Substitutions in a nanobody against a DUF2922 protein

The target is a DUF2922 domain-containing protein from Lactobacillaceae, possibly a single domain of it.

Target sequence: MAKKVLKLVFKNAKEKSKMITIADPKEGLSKEVVQESMTKIAATKAFTKDEVVLYDSVDSAKYYTTQADEIFDNEAE

Starting nanobody, numbered sequentially along the chain: QVQLVESGGGLVQAGGTLKLSCAASGSTSSIILMAWYRQAPGKQRELVASIFQDGETSYADSVKGRFTISKDNAENTLYLRMNSLKPEDTAVYYCKAFSLLRRGAVEYWGQGTQVTVSS

In silico complex, binder last:
């Protein structure tokens, strides 16, 4: 079965990547909707650690899909 | 449509502990972020703590080390455990859910629960 996650990638205030992984995301999310949502998260500027804003700017978003096709399973009895 | 119901507020002495709960119901599978906000009289509502669906948390500087946000995914309930409470923590505490839908991002808010810390 295929498993899909949505990975939202931000840059922190020191230009380092910060990722949020969303399990079981809605299918068919458009670029515009995802980008607008990430922009709202980044605009908060209140998510900090050690005085560095964690989600400072929007970088990228992608779906990851993983599929395992069984050839055999000796334990399937 | 998501409904949020807060509970657990009340009157407590300084140095005390409270645990707030926020029960979420409805279309909860689209929630990607939940958070606690608070609003003291005459002040703007401010972010207290947040938790993303993957478990990542963040806290306002004023509550770090004293407050803990957590979520029970099986019961769709968000918690805020507040230790070492101070009079300046007195506020109405609100639960927020941020959902990512095909038509856009939607924010849902609870009705709020009052927390009063006496000296």
């Amino acid at each position: 079965m295929a498993k899909k996650v949505l990975k939202l990638v931000f840059k922190n205030a020191k230009e380092k990547s910060k990722m949020i992984t969303i399990a079981d995301p809605k299918e068919g999310l458009s670029k515009e909707v995802v980008q607008e949502s990430m922009t709202k998260i980044a605009a908060t500027k209140a998510f900090t650690k050690d005085e560095v804003v964690l989600y400072d700017s929007v970088d990228s978003a992608k779906y990851y899909t993983t599929q395992a096709d069984e050839i055999f399973d000796n334990e399937a009895e | 449509q998501v409904q949020l119901v807060e509970s657990g507020g009340g009157l407590v002495q300084a140095g005390g502990t409270l645990k707030l709960s926020c029960a979420a119901s409805g279309s909860t599978s689209s929630i990607i972020l939940m958070a606690w906000y608070r609003q003291a009289p005459g002040k703007q509502r401010e972010l207290v703590a947040s938790i993303f669906q993957d478990g990542e948390t963040s806290y306002a500087d004023s509550v770090k080390g004293r407050f803990t946000i957590s979520k029970d995914n099986a019961e769709n309930t968000l918690y805020l455990r507040m230790n070492s409470l101070k009079p300046e923590d007195t506020a109405v505490y609100y639960c927020k859910a941020f959902s990512l839908l095909r038509r856009g991002a939607v924010e849902y808010w609870g009705q709020g629960t009052q927390v009063t810390v006496s000296s």

All structures and outcomes here come from computational prediction, and none has been measured.

Round 1. Q: Nanobody Asp54, in CDR2, rests against target Ile20 and hydrogen-bonds to the backbone of target Thr21. What does Asp54Phe do?
A: It is predicted to impair binding. The variant has no reliable modelled pose, so its contacts are unknown. A large aromatic ring may fit poorly beside this target strand.

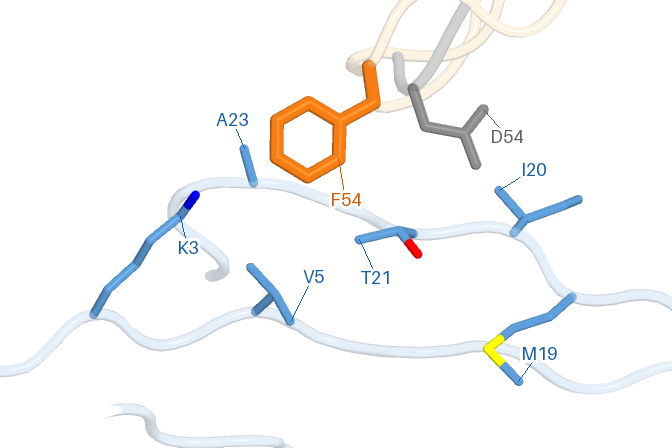
Asp54Phe near target Ile20 and Thr21, with the old side chain gray, the new one orange and target residues blue. Only one of the repeated predictions is pictured each time, with dashes for its possible hydrogen bonds; the text follows the consensus of the predictions, so the two can differ.

Round 2. Q: Asp54Gly removes that same side chain, while Leu100Ile alters a CDR3 residue lying against target Leu29. How does the pair fare?
A: The pair is predicted to be neutral, so the starting sequence remains the working design. Gly54 only grazes target Thr21, while Ile100 keeps target Leu29 and adds Ser37. Either both changes matter little or they offset each other.

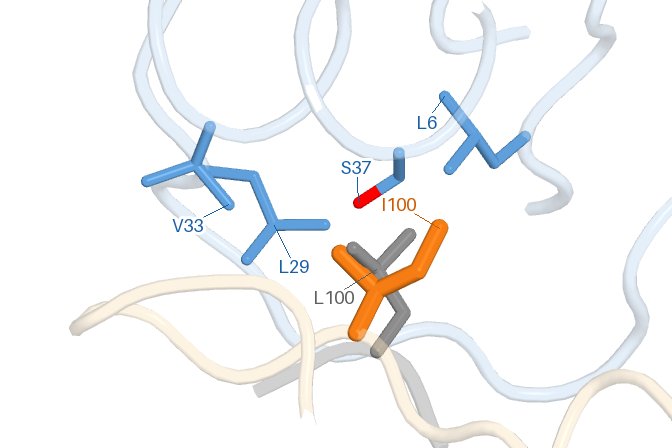
Leu100Ile with target Leu29, Val33 and Ser37.

Round 3. Q: What happens with Asp54Gly alone, given the aspartate's contacts with target Ile20 and Thr21?
A: Predicted binding is essentially unchanged, and the substitution is not kept. Gly54 again just brushes target Thr21. The aspartate's contacts appear dispensable, which suggests that bulk was the difficulty in round 1 and that Leu100Ile did little in round 2.

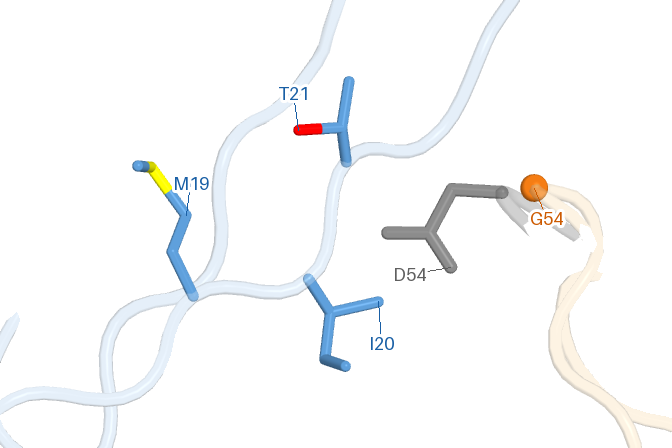
Asp54Gly beside target Met19, Ile20 and Thr21.

Round 4. Q: Ser58, in CDR2, touches target Phe47 and hydrogen-bonds to the backbone of target Thr48. What follows from Ser58Phe?
A: The substitution is predicted to be neutral and is set aside. The ring lies against target Ala46, Phe47 and Thr48, but the hydrogen bond is gone, and nanobody Asp54 loses target Ile20. The added packing may simply balance those losses.

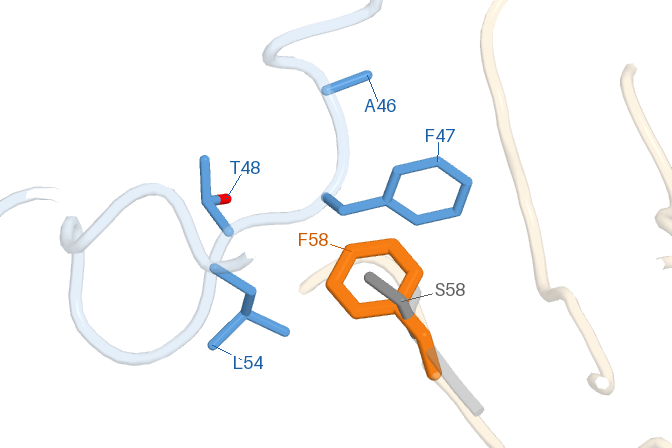
Ser58Phe with target Ala46, Phe47 and Thr48.

Round 5. Q: Asp54 meets target Ile20 and Thr21, and Glu56, also in CDR2, forms a salt bridge with target Lys18. What do Asp54Asn and Glu56Arg do together?
A: They leave predicted binding about the same, and neither is kept. Asn54 makes only faint contact. Arg56 lies against target Phe47, Leu54 and Tyr55, hydrogen-bonding to the tyrosine, while nanobody Ser58 loses its hydrogen bond. The salt bridge seems replaceable.

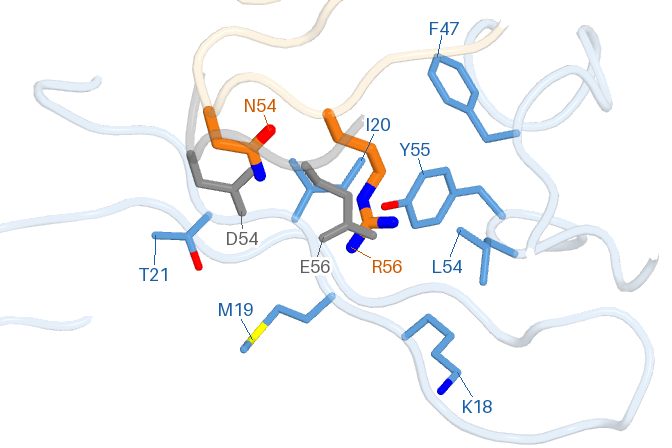
Glu56Arg and Asp54Asn with target Lys18, Ile20, Thr21, Phe47, Leu54 and Tyr55.

Round 6. Q: Ile32, in CDR1, sits against target Ile22, and Ser58 contacts target Phe47 and Thr48. What is the effect of Ile32Asp with Ser58Lys?
A: The pair is predicted to be strongly deleterious and is discarded. No trustworthy pose emerges. Both substitutions put a charge next to a hydrophobic target side chain, which could be costly, but their effects cannot be separated.

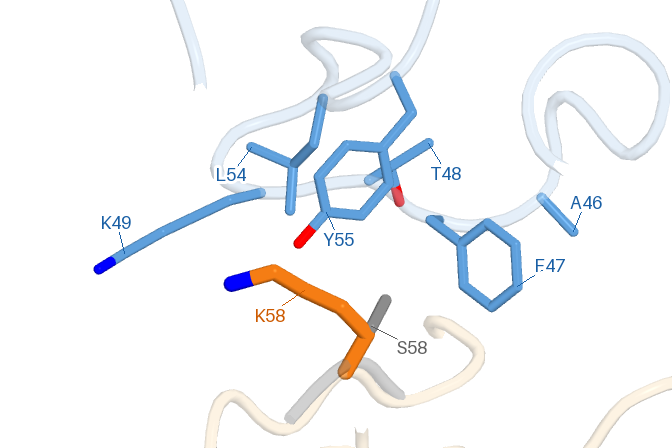
Ser58Lys, overlaid on the earlier design's pose, near target Phe47, Thr48 and Lys49.

Round 7. Q: Ser30, in CDR1, grazes target Lys26, and Arg102, in CDR3, hydrogen-bonds to the backbone of target Glu27. How do Ser30Gly and Arg102Lys fare?
A: Together they are predicted to improve binding, and both enter the working design. Gly30 still only grazes target Lys26, but nanobody Ser29 now hydrogen-bonds to it. Lys102 gives up its predecessor's bond and rests on target Gly28. Glycine's flexibility may help CDR1 settle, though this round isolates neither change.

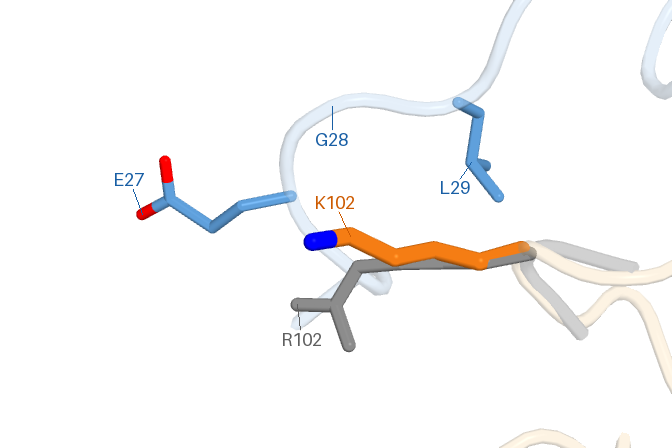
Arg102Lys beside target Glu27, Gly28 and Leu29.

Round 8. Q: Phe52, in CDR2, contacts target Ile20, Ile41 and Tyr55, whereas Glu107, in CDR3, has no steady partner. What comes of Phe52Leu with Glu107Phe?
A: The combination is predicted to be beneficial and is carried forward. Leu52 nestles against target Ile20, Phe47 and Tyr55, and Phe107 covers target Lys40 and Thr44. Nanobody Ser50 gains a hydrogen bond to the backbone of target Ala46, and Glu56 gains one to target Tyr55. A few contacts lapse, including the bond from Asp54 to target Thr21. The smaller leucine may let CDR2 reseat while the new ring buries helix surface, but the credit cannot be divided.

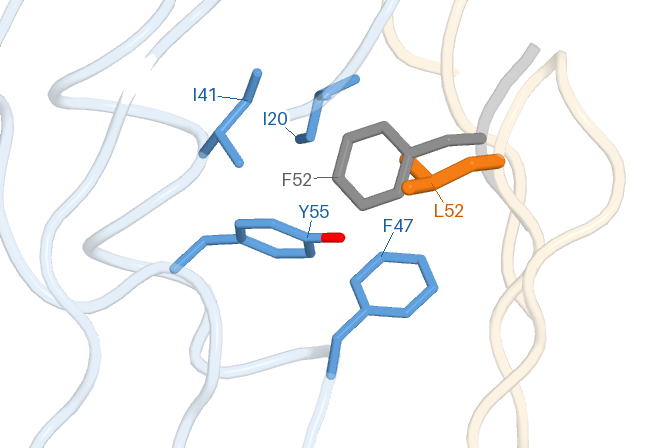
Phe52Leu among target Ile20, Ile41, Phe47 and Tyr55.

Round 9. Q: Phe107 now lies on target Lys40 and Thr44. What does adding a hydroxyl, through Phe107Tyr, do?
A: It is predicted to impair binding severely, so phenylalanine stays. Tyr107 holds no steady contact, and nanobody Ser50 loses its bond to target Ala46, although Gln53 regains target Ile22. The hydroxyl may be too bulky or polar for the ring to stay seated.

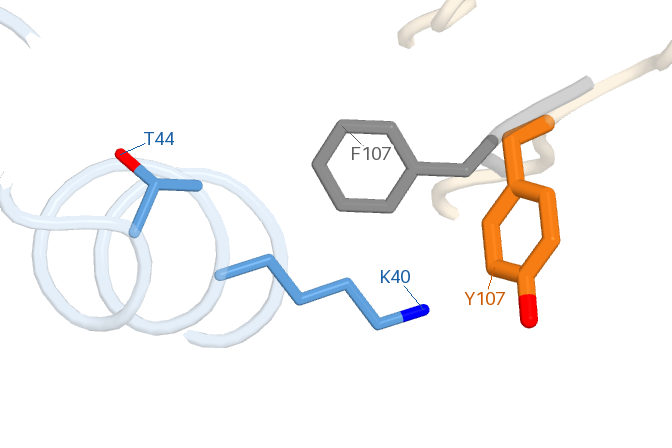
Phe107Tyr with target Lys40 and Thr44.

Round 10. Q: Ser50, in CDR2, touches target Phe47 and bonds to the Ala46 backbone, while Leu52 meets target Ile20, Phe47 and Tyr55. What about Ser50Val with Leu52Met?
A: A large loss of binding is predicted, and both are dropped. Val50 still touches target Phe47 but has no hydroxyl for the hydrogen bond. Met52 and nanobody Leu33 both lose target Phe47, and Phe107 loses target Thr44. Either substitution could have loosened this hydrophobic cluster.

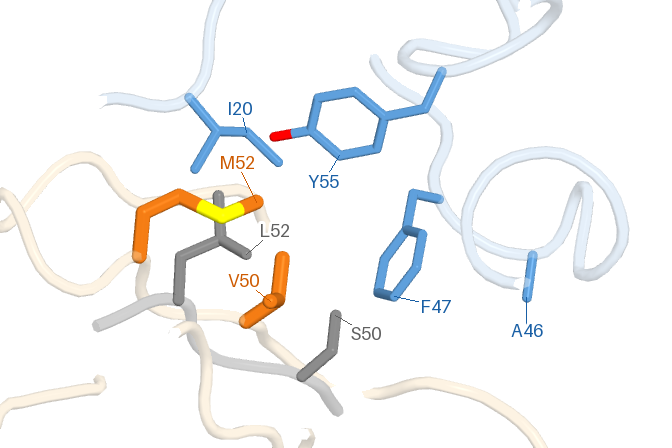
Leu52Met and Ser50Val with target Ile20, Ala46, Phe47 and Tyr55.

Round 11. Q: Phe98, in CDR3, lies against the target helix at Ser37, Lys40 and Ile41. How does Phe98Tyr fare?
A: It is predicted to be highly deleterious and is not kept. The variant cannot be placed on the target with confidence. Phenylalanine probably fits closely here, leaving no room or bonding partner for a hydroxyl.

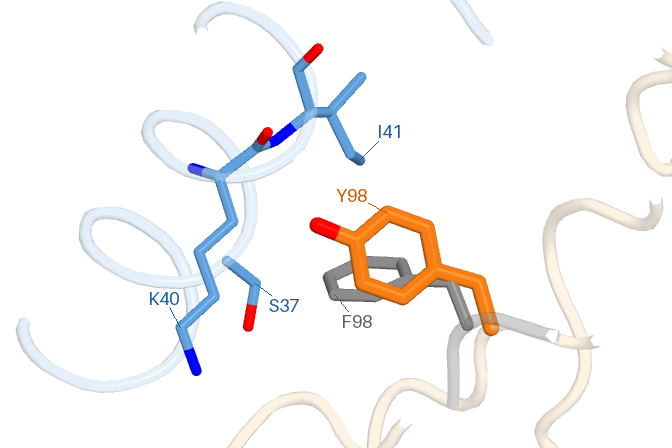
Phe98Tyr with target Ser37, Lys40 and Ile41.

Round 12. Q: Leu101, in CDR3, only skims target Lys26, Leu29 and Val33. What is the effect of Leu101Ile?
A: The substitution is predicted to impair binding, so leucine remains. Ile101 skims the same residues, and nanobody Leu100 adds a contact with target Ser37. These contacts do not explain the loss. Branching nearer the backbone might disturb the loop.

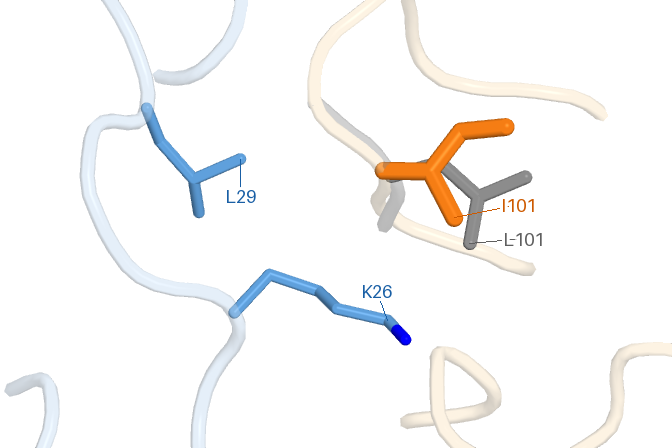
Leu101Ile near target Lys26 and Leu29.

Round 13. Q: Gly104, in CDR3, lightly touches target Val33 and Glu36. What does Gly104Ser do?
A: It is predicted to improve binding and joins the working design. Ser104 merely brushes target Val33, but neighbouring Ala105 now rests on target Glu36. The benefit may be indirect, with the less flexible serine steadying CDR3 against the helix.

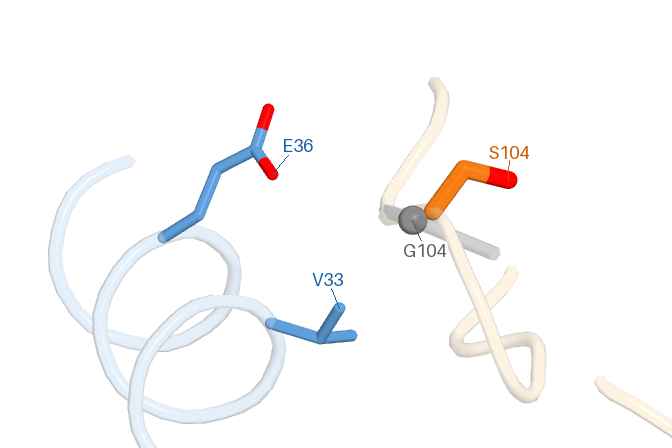
Gly104Ser near target Val33 and Glu36.

Round 14. Q: Lys102 now makes only glancing contact with target Lys26 through Leu29 and with Val33. What happens on restoring arginine with Lys102Arg?
A: The reversal is predicted to be neutral, and lysine stays. Arg102 recovers the hydrogen bond to the backbone of target Glu27, apparently to little effect. This points to Ser30Gly as the source of the gain in round 7, although the surrounding design has since changed.

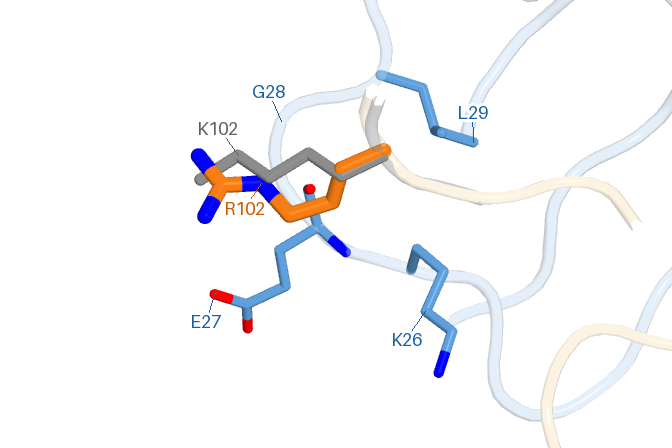
Lys102Arg beside target Lys26, Glu27, Gly28 and Leu29.

Round 15. Q: Leu33, in CDR1, contacts target Phe47, and Phe98 contacts target Ser37, Lys40 and Ile41. How do Leu33Ile and Phe98Met fare together?
A: They are predicted to impair binding sharply and are discarded. Ile33 keeps target Phe47 and adds Ile41, Met98 retains the ring's partners, and nanobody Glu56 stops packing against target Tyr55. The contacts hardly account for so large a drop. Flexible methionine may fill the site less well, but Leu33Ile could also be responsible.

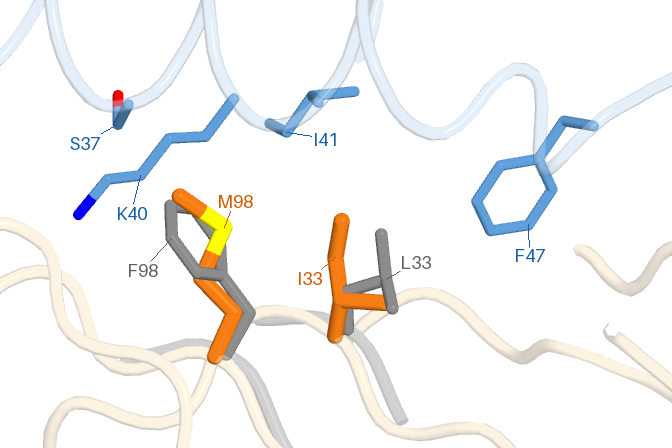
Phe98Met and Leu33Ile with target Ser37, Lys40, Ile41 and Phe47.

Round 16. Q: Ser58 engages target Phe47 and Thr48, while Phe107 covers target Lys40 and Thr44. What follows from Ser58Thr with Phe107Met?
A: The pair is predicted to be very deleterious, and the working design stands. No dependable pose is found. Since position 58 tolerated phenylalanine and position 107 did not tolerate tyrosine, losing the Phe107 ring is the likelier cause, though threonine's branching may contribute.

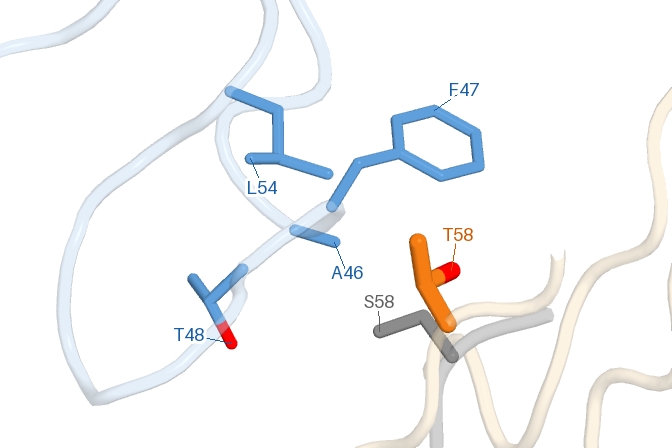
Ser58Thr near target Ala46, Phe47 and Thr48.

Round 17. Q: Ser29, in CDR1, hydrogen-bonds to target Lys26, and Lys102 brushes the same target loop. What do Ser29Trp and Lys102Tyr do?
A: Predicted binding falls steeply, and neither is kept. Both rings lie against target Lys26, and the position 29 hydrogen bond disappears. Farther away, nanobody Ser50 and Glu56 lose their bonds to target Ala46 and Tyr55, with Glu56 returning to target Lys18. The added bulk, from either ring or both, may shift the whole nanobody.

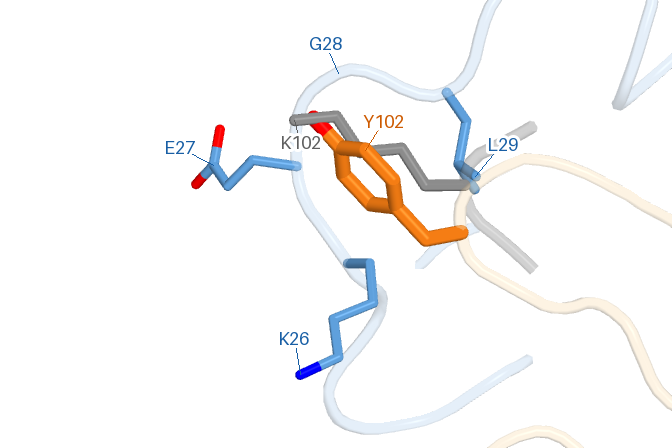
Lys102Tyr beside target Lys26, Glu27, Gly28 and Leu29.

Round 18. Q: Gln53, in CDR2, hydrogen-bonds to the backbone of target Ala23, and Phe98 sits on target Ser37, Lys40 and Ile41. What is the result of Gln53His with Phe98Leu?
A: The pair is predicted to impair binding and is set aside. His53 keeps the bond and adds target Ile22, while Leu98 no longer reaches target Ser37. New contacts from nanobody Glu56, Leu100 and Ala105 evidently do not compensate. Reduced helix coverage at position 98 is a plausible cause, though it is not isolated.

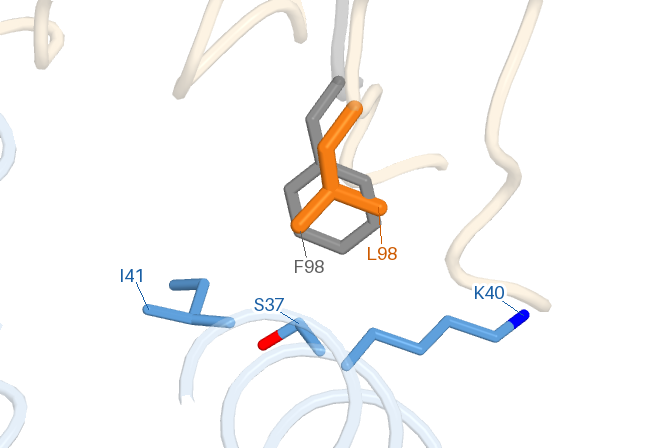
Phe98Leu with target Ser37, Lys40 and Ile41.

The best design is the working design from round 13, carrying Ser30Gly, Phe52Leu, Arg102Lys, Gly104Ser and Glu107Phe. It has a confidently modelled interface and is predicted to bind far better than the starting nanobody.

Final sequence: QVQLVESGGGLVQAGGTLKLSCAASGSTSGIILMAWYRQAPGKQRELVASILQDGETSYADSVKGRFTISKDNAENTLYLRMNSLKPEDTAVYYCKAFSLLKRSAVFYWGQGTQVTVSS

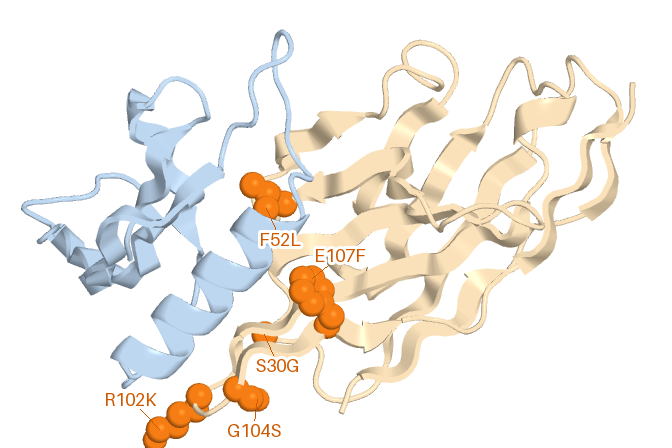
The whole final complex, with the target pale blue, the nanobody pale orange and side chains that differ from the start shown as orange spheres.

Against this target, the predictions favor closely fitted hydrophobic side chains on two surfaces. The target helix from Ser37 to Thr44 is best served by phenylalanine at nanobody positions 98 and 107. Tyrosine is strongly disfavored at both, and every variant that replaces either ring with an aliphatic side chain, always alongside another substitution, fares worse. The surface formed by target Ile20, Ile22, Phe47 and Tyr55 is matched by nanobody Ile32, Leu33 and Leu52.

Around these, the favored design places polar side chains that hydrogen-bond to the target: Ser29 to Lys26, Glu56 to Tyr55, and Ser50, Gln53 and Ser58 to the backbones of Ala46, Ala23 and Thr48. Nanobody Gly30, Leu101 and Ser104 seem to help through loop shape more than direct contact. Position 54 tolerates small residues, and position 102 accepts lysine or arginine. The predictions argue against phenylalanine at 54 and, with less certainty about the individual substitutions, against charges at 32 and 58, losing the hydroxyl at 50, and crowding target Lys26 with large rings.